Substitutions in an antibody Fv against a GST N-terminal domain-containing protein

The starting design is an antibody Fv modelled against a GST N-terminal domain-containing protein from Alphaproteobacteria, where it sits across a helix, the loop that follows it and some neighboring strands. All structures here are model-generated, and every effect on binding is predicted from them rather than measured.

Target sequence: MTETPFAPVLFLKAGCPFCMKVRLFLLEAGQLDGVVLREFAPGTEEETEIRGLLGPVVETVTFPAAELTPGSFTTESDAIVAHFAARAGVEPAALPTYQSYLNGVFKNLGALYRENMDLKKRLPPA

Starting design: VH: QVQLVQSGAEVKKPGASVKVSCKAFGYIFIKYILHWVRQAPGQGLEWVGWIIPSSGDTNYAQKFQGRVTMTRDTSISTAYMELSRLRSDDTAVYYCARYDYATGAFDIWGQGTMVTVSS VL: DIQMTQSPSSVSASVGDRVTIACRASESIDKELNWYQQRPGKAPQLLIYAASSLASGVPSRFSGSGSGTDFTLTINSLQPEDFATYYCQQYKSSRRTFGGGTKLEIK

Here is the predicted structure of the unmutated complex.
């Protein structure tokens, strides 16, 4: 068996703000070319396949997910960012595009999502 | 050593069924998706489908839908492919292959199982 | 399903030649394309993954290129052990498909 050199693998869900958080960090930190991306659209056979890969190796399958070193998986976006920041010698706080996303679109989406959930709790059952 | 070992050659008559086994060695069986690929004599490779050993979920090529069933027994690290209502054009070598998500490719192949369908 | 078309179906070449094999997808598969080498009587072996990355242990005379729908495998300075059949395979879709194969024969 010929052994392939290890590269970290990222599993990304299309339309997921936390997945974009990781992708954008990697791009701005110059780390994106060093990882393998496995992205899927929700509701597809590709989603089933990726969830099947992760099921045996993580407690709860959520996205983003990553194999950071051989056999070592994580599903926490901040942990994934921290891993690559350490490898690159980069402070995430010093990356202007990444910070603009976190403090702008990402933060606003989170606020809108929470407001939507609060409003739904005030509605009569369907 | 990491390897996939398949059951022996089969000779079947049209209309019968065949069940090919693929036993995994040297790795954690439920951590990898297994694919089945066949090759008729002198012909190219044809994808049959995959099975997720941890869940039992499957996906089959449209050509085989309704005739193929893929199963597994995780207690013995073995996958199975059963093809029913055999016809002469099902004569082929059937391979199992391990999917490596890091490369997106089949990194380990079984030795192949010749299935001959003749009257 | 995504259809993969390989050309030529066969090619004859001499040791030392440069050989190029083409593979076309019916829709964009980005770079999600693998090449396999199959020697007579053997199971296929991975040669190139992700369109252009060499699998471990593969000689540097092999190279792959392309993105989207059009891909090529190139063998520089053909060697006797390169006599084999070559298959492309897409993994953009969960339903994998192979090209029809290209048989490389030594003159």
């Amino acid at each position: 068996m010929t052994e392939t050199p290890f590269a970290p693998v990222l599993f990304l869900k299309a339309g997921c703000p936390f997945c974009m958080k990781v992708r954008l960090f990697l791009l701005e930190a110059g780390q994106l070319d060093g990882v393998v991306l496995r992205e899927f659209a929700p509701g597809t056979e590709e989603e089933t396949e990726i969830r099947g890969l992760l099921g045996p190796v993580v407690e709860t399958v959520t996205f983003p997910a990553a194999e950071l070193t051989p056999g070592s998986f994580t599903t926490e976006s901040d942990a994934i960012v921290a891993h690559f920041a350490a490898r690159a010698g980069v402070e995430p706080a010093a990356l202007p595009t990444y910070q603009s996303y976190l403090n702008g679109v990402f933060k606003n989406l989170g606020a809108l999502y929470r407001e939507n959930m609060d409003l739904k709790k005030r509605l009569p059952p369907a | 050593q990491v390897q996939l070992v398949q059951s022996g050659a089969e000779v079947k008559k049209p209309g019968a069924s065949v069940k090919v086994s693929c036993k995994a060695f040297g790795y954690i069986f439920i951590k990898y998706i297994l694919h089945w690929v066949r090759q008729a004599p002198g012909q190219g490779l044809e994808w049959v489908g995959w099975i997720i050993p941890s869940s039992g979920d499957t996906n089959y090529a449209q050509k085989f839908q309704g005739r193929v069933t893929m199963t597994r027994d995780t207690s013995i690290s073995t996958a199975y492919m059963e093809l029913s209502r055999l016809r002469s054009d099902d004569t082929a070598v059937y391979y199992c292959a391990r999917y490596d998500y890091a490369t997106g490719a089949f990194d380990i192949w079984g030795q192949g199982t010749m299935v001959t369908v003749s009257s | 399903d995504i259809q993969m078309t390989q050309s030529p179906s066969s090619v004859s070449a001499s040791v030392g030649d440069r050989v190029t094999i083409a593979c076309r997808a019916s829709e964009s598969i980005d770079k999600e394309l693998n090449w396999y080498q199959q020697r007579p009587g053997k199971a296929p072996q991975l040669l190139i993954y992700a369109a252009s990355s060499l699998a471990s242990g593969v000689p540097s005379r092999f190279s792959g290129s392309g993105s989207g729908t059009d891909f090529t495998l190139t063998i520089n300075s053909l060697q006797p052990e390169d006599f084999a059949t070559y298959y492309c395979q897409q993994y953009k879709s969960s339903r994998r498909t192979f090209g029809g194969g290209t048989k490389l024969e030594i003159k």

Numbering runs sequentially along each chain, not by an antibody scheme. Binder residues are marked heavy or light, and all others belong to the target.

The acidic end of the target helix meets light CDR3, where light R95 forms a salt bridge with E45, light R96 pairs with E49, and light S94 hydrogen-bonds to E46 and E49. Heavy N59, D57, W50, I52 and I33 follow the helix from E45 to L53, while heavy S54 and K31 rest on the loop at P56 and V57. Heavy Y101 reaches from CDR3 to the strands beside L53. Off to one side, framework residue light Y49 lies against T4. This design is the first running best.

Round 1. Heavy K31->M / heavy N59->Y / heavy G104->D underperforms the running best in silico by a wide margin. Before the change, heavy K31 leans on V57, heavy N59 hydrogen-bonds to E45, and heavy G104 grazes R38. The variant has no reliable pose, so its contacts are unknown. Tyrosine may be too long to keep the bond to E45, and aspartate may strain a loop built around glycine, but these effects cannot be separated.

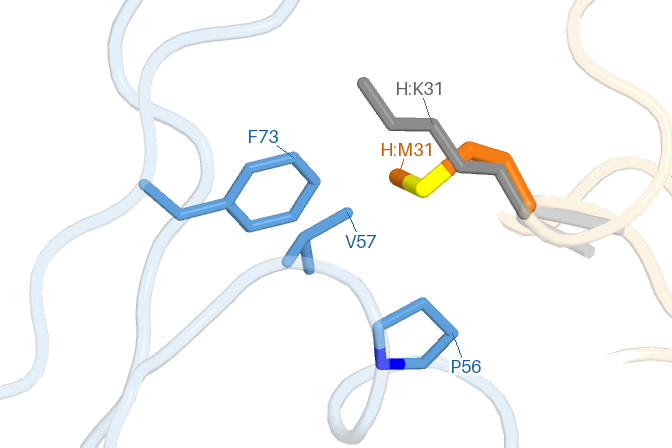
Heavy K31->M overlaid on the earlier pose near P56, V57 and F73, with the old side chain gray, the new one orange and target residues blue. Each close-up shows one of several predicted models, with close polar atoms joined by dashes; the text goes by what most predictions agree on, which may be fewer bonds.

Round 2. Heavy I33->M / light Y91->E also underperforms heavily in silico. Heavy I33 normally sits against E49 and L53, and light Y91 only brushes R38. Neither new side chain can be placed with confidence. Flexible methionine may fit the helix less snugly than branched isoleucine, and glutamate brings negative charge toward an already acidic surface.

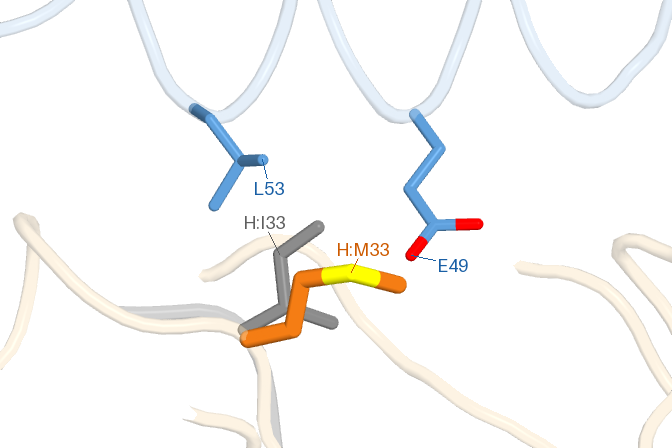
Heavy I33->M overlaid on the earlier pose beside E49 and L53.

Round 3. With heavy A102->Y / light S56->K, the design falls far below the running best in silico. Both original residues are marginal at the interface, heavy A102 near V9, V36 and R38, and light S56 near T2. No dependable pose emerges. One possibility is that a space suited to alanine cannot take an aromatic ring, though the lysine could also contribute.

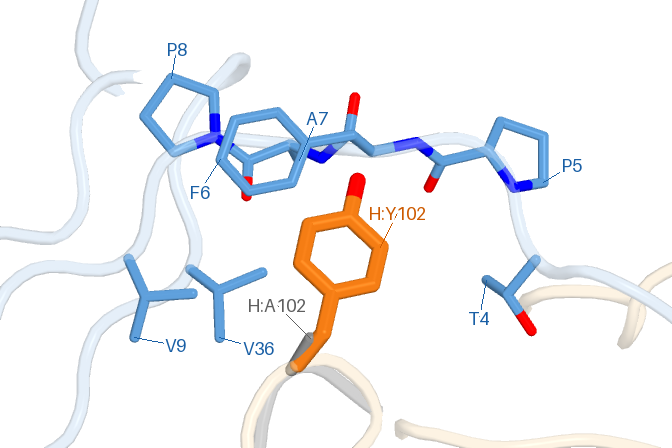
Heavy A102->Y overlaid on the earlier pose, with T4 through V9 and V36.

Round 4. Heavy Y99->D / heavy A102->D sharply underperforms in silico. The substitutions remove the ring that lies on L53 and the methyl group near V9, and the placement of the Fv becomes uncertain. Although R38 is close, carboxylates are plausibly a poor match for a largely nonpolar patch flanked by E49 and E67.

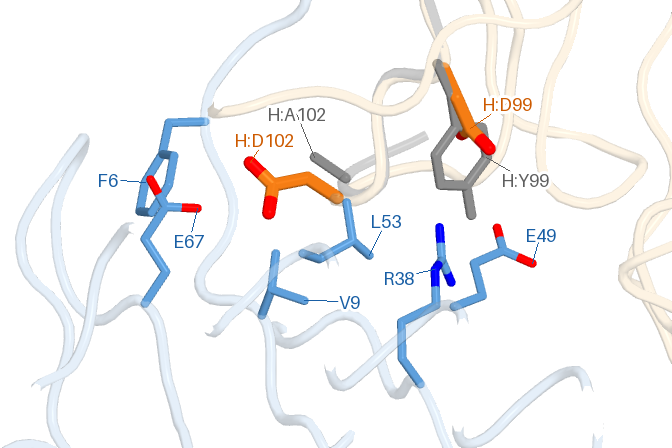
Heavy Y99->D / heavy A102->D overlaid on the earlier pose among V9, R38, E49, L53 and E67.

Round 5. A large in silico loss follows heavy D57->S / light S56->N. Heavy D57 originally rests against T48, while light S56 hardly reaches T2. The shorter serine might give up the T48 contact, but no trustworthy pose shows this, and the old contacts do not explain so large a drop.

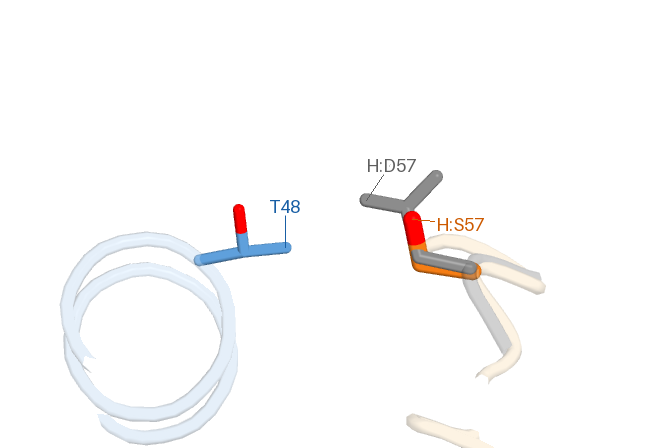
Heavy D57->S overlaid on the earlier pose next to T48.

Round 6. Heavy I30->R / heavy S54->G underperforms the running best badly in silico. Both positions face P56, heavy I30 glancingly and heavy S54 more closely. The variant does not settle into a clear pose. Proline offers arginine no charged partner, and glycine may loosen heavy CDR2, so either could be responsible.

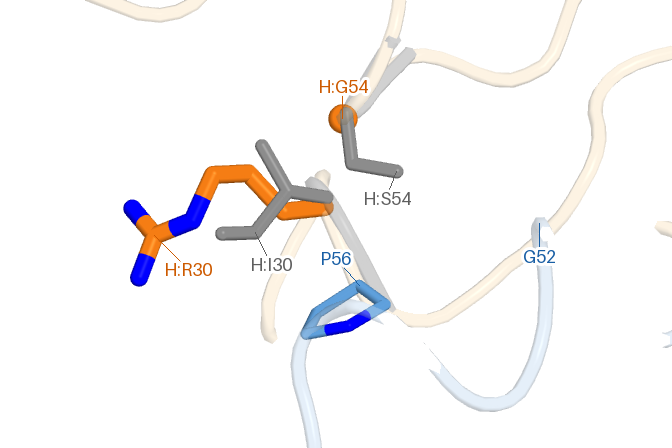
Heavy I30->R / heavy S54->G overlaid on the earlier pose by G52 and P56.

Round 7. The pair light S94->R / light R95->N strongly underperforms in silico. It removes the serine hydroxyl that bonds to E49 and the arginine that pairs with E45, and any replacement contacts are unresolved. The loop keeps its net charge, which suggests that these glutamates need well-positioned partners and that nearby positive charge is not enough.

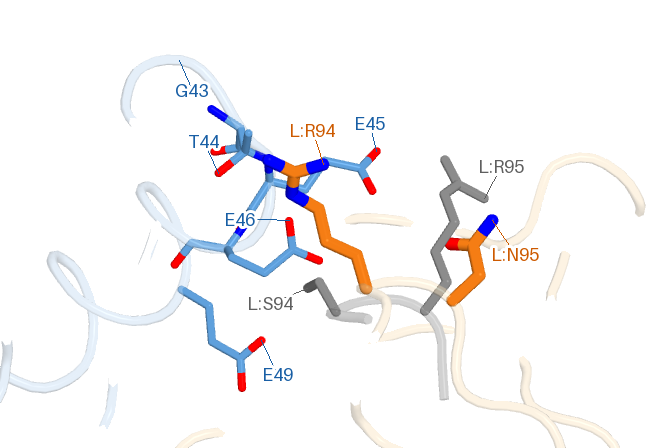
Light S94->R / light R95->N overlaid on the earlier pose facing E45, E46 and E49.

Round 8. On its own, light S93->Y underperforms by a large margin in silico. The serine only skims E46, so lost contact hardly accounts for the result. The variant cannot be positioned reliably, but a bulky ring here may disturb the loop that presents light S94, R95 and R96.

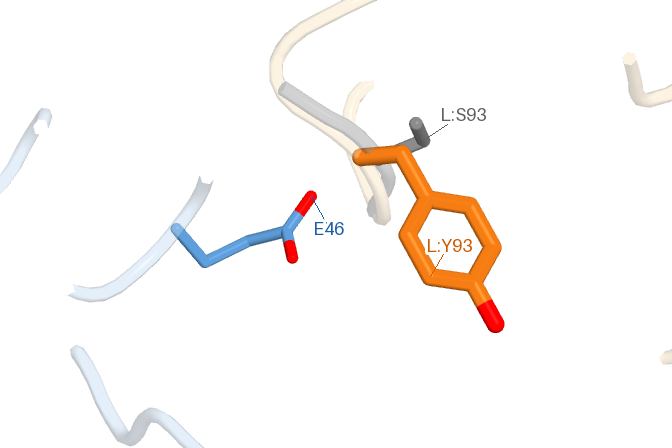
Light S93->Y overlaid on the earlier pose near E46.

Round 9. Heavy I30->Y / light S93->H / light S94->F lands far behind the running best in silico. Heavy I30 and light S93 make only faint contact, with P56 and E46 respectively, whereas light S94 nestles among E45, E46 and E49. The new arrangement is uncertain. Phenylalanine cannot replace the serine's side-chain hydrogen bond, a plausible cost, although the other rings may share the blame.

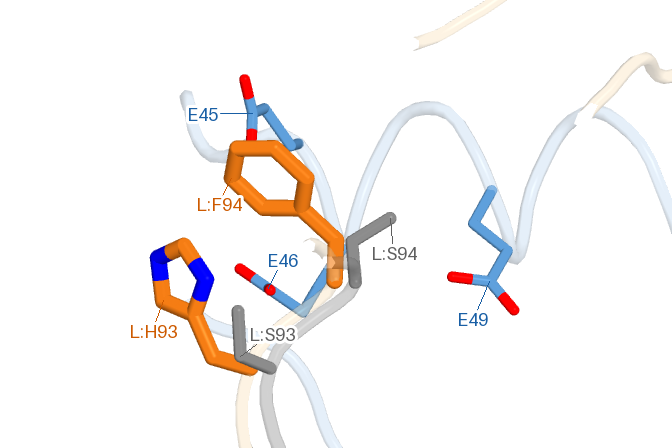
Light S93->H / light S94->F overlaid on the earlier pose with E45, E46 and E49.

Round 10. Heavy Y101->P severely underperforms in silico. The tyrosine lies against V9, F11, L53 and F73, and hydrogen-bonds to E67 through its side chain and to R38 through its backbone. The proline variant yields no credible pose. Proline lacks the reach, the hydroxyl and the backbone NH, so it probably leaves this pocket unfilled while constraining the loop.

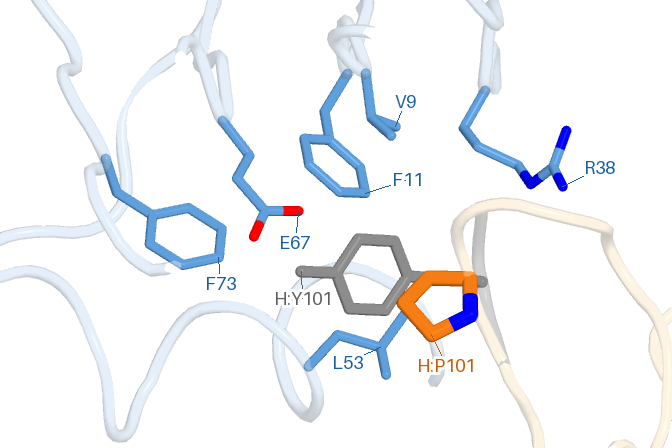
Heavy Y101->P overlaid on the earlier pose amid V9, F11, R38, L53, E67 and F73.

Round 11. Combining heavy I33->R / heavy N59->L gives a design that greatly underperforms in silico. The new contacts cannot be assigned. Arginine could in principle pair with E49, but it also puts a charge where isoleucine covers L53, and leucine cannot make the asparagine's hydrogen bond to E45. Either mismatch may matter.

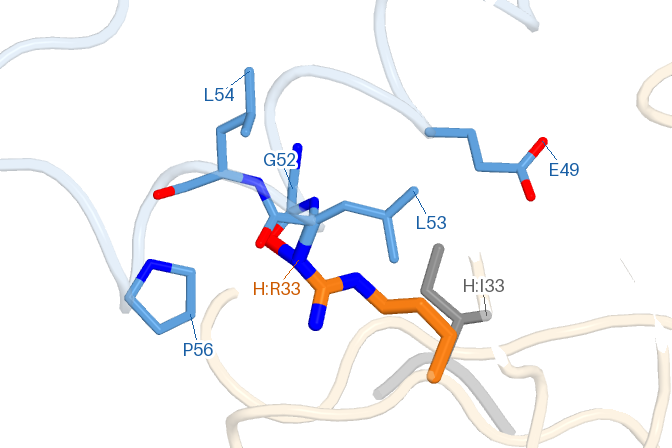
Heavy I33->R with E49, G52, L53, L54 and P56.

Round 12. Heavy Y101->Q underperforms steeply in silico, leaving the starting design as the running best. No firm pose replaces the tyrosine's contacts. Glutamine can donate a hydrogen bond and keeps an ordinary backbone, so the likely shortfall is nonpolar surface against F11, L53 and F73.

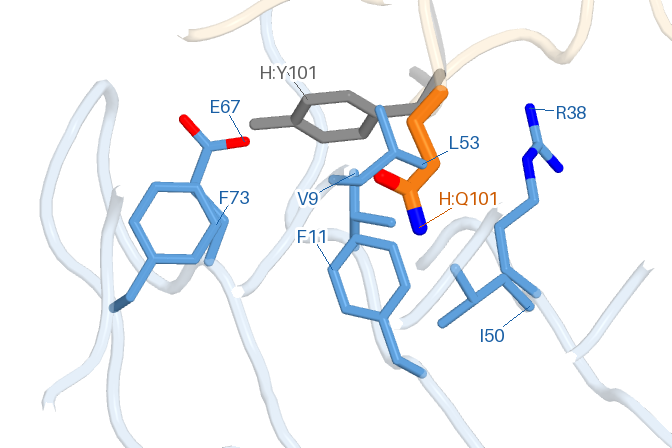
Heavy Y101->Q overlaid on the earlier pose among V9, F11, L53, E67 and F73.

Round 13. Heavy Y101->I / heavy A102->S outperforms the running best in silico, and both substitutions carry forward. Isoleucine gives up the bonds to R38 and E67 but fits against F11, L53, L54 and F73, while heavy S102 now hydrogen-bonds to E67. The pose shifts: heavy K31 moves from V57 to P56, light E32 forms a salt bridge with R38, and light Y91 closes against that same arginine. The new pair appears to divide the tyrosine's nonpolar and polar roles, though neither is tested alone.

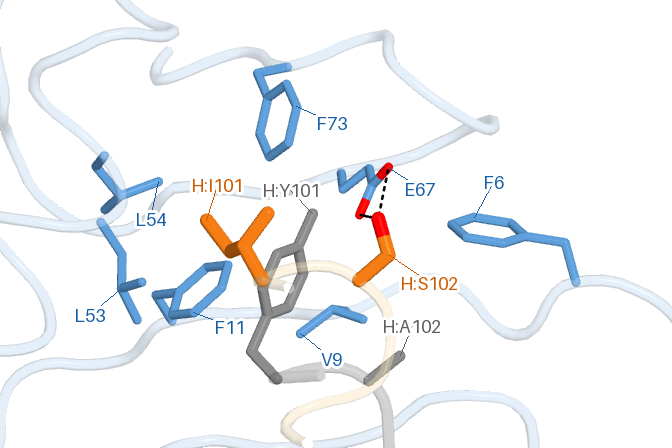
Heavy Y101->I / heavy A102->S with F11, L53, L54, E67 and F73.

Round 14. With heavy L34->I / heavy S54->Y / heavy I101->Y, the design outperforms in silico and becomes the running best, retaining heavy S102. Heavy position 34 has no stable target contact before or after. Heavy S54 has none by this stage either, but its replacement lies on G55 and P56 and hydrogen-bonds to the G55 backbone. Heavy Y101 recovers its original contacts.

The pose shifts again, bringing heavy I30 onto P56, heavy K31 onto V57 and light R95 against E45. Heavy S102 releases E67, and light E32 and Y91 lose their hold on R38. An aromatic ring suits the exposed glycine and proline, so heavy Y54 is a plausible contributor, but the gain belongs to the whole set.

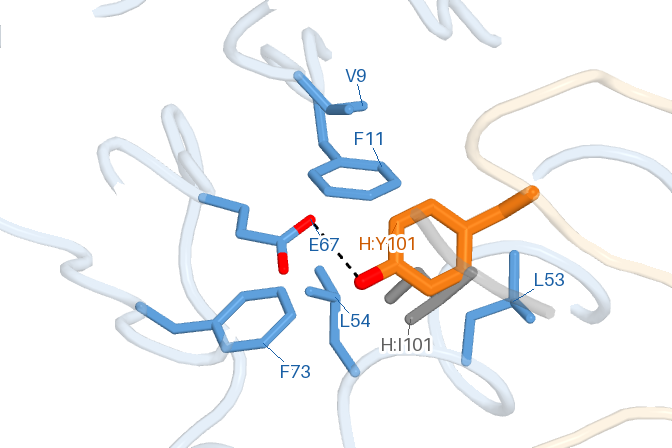
Heavy I101->Y with V9, F11, L53, L54, E67 and F73.

Round 15. Light Y91->S outperforms the running best in silico and is kept. The tyrosine only grazes R38, the serine makes no lasting target contact, and heavy Y99 comes away from L53. These contacts do not explain the gain, though a smaller side chain may ease crowding near R38.

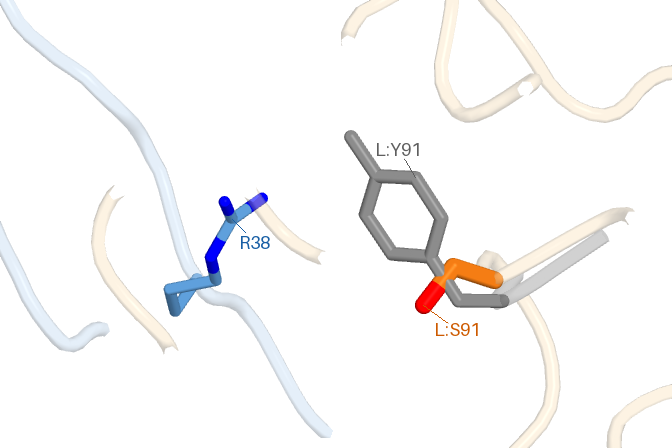
Light Y91->S beside R38.

The round 15 design is the overall best. It carries heavy L34->I / heavy S54->Y / heavy A102->S / light Y91->S, far outperforms the start in silico, and has a confidently predicted interface.

Final design: VH: QVQLVQSGAEVKKPGASVKVSCKAFGYIFIKYIIHWVRQAPGQGLEWVGWIIPYSGDTNYAQKFQGRVTMTRDTSISTAYMELSRLRSDDTAVYYCARYDYSTGAFDIWGQGTMVTVSS VL: DIQMTQSPSSVSASVGDRVTIACRASESIDKELNWYQQRPGKAPQLLIYAASSLASGVPSRFSGSGSGTDFTLTINSLQPEDFATYYCQQSKSSRRTFGGGTKLEIK

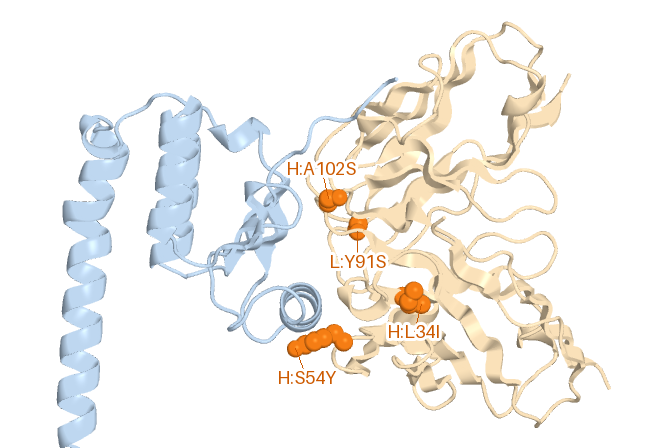
The whole final complex, with the target pale blue, the binder pale orange and side chains that differ from the start as orange spheres.

Against this target, the predictions favor well-placed polar partners at the acidic end of the helix: light R95 and heavy N59 for E45, light S94 for E46 and E49, and light R96 for E49. Along the helix, the best design keeps nonpolar heavy I33, W50 and I52, with heavy D57 against T48. At the loop, it sets heavy Y54 on G55 and P56, supported by heavy I30 and K31, and on the strands it pairs light E32 with R38. Most of these positions change only in combination or not at all, so their individual weights are uncertain.

At the pocket around F11 and L53, the predictions favor a substantial hydrophobic side chain at heavy 101 together with a hydrogen bond to E67. Tyrosine supplies both, and isoleucine serves when paired with heavy S102. Small residues are preferred at heavy 102, light 91 and light 93. The clearest things to avoid are proline or glutamine at heavy 101 and tyrosine at light 93. With less certainty, the predictions also disfavor added acids in heavy CDR3, bulky residues at light 94, and methionine or arginine at heavy 33.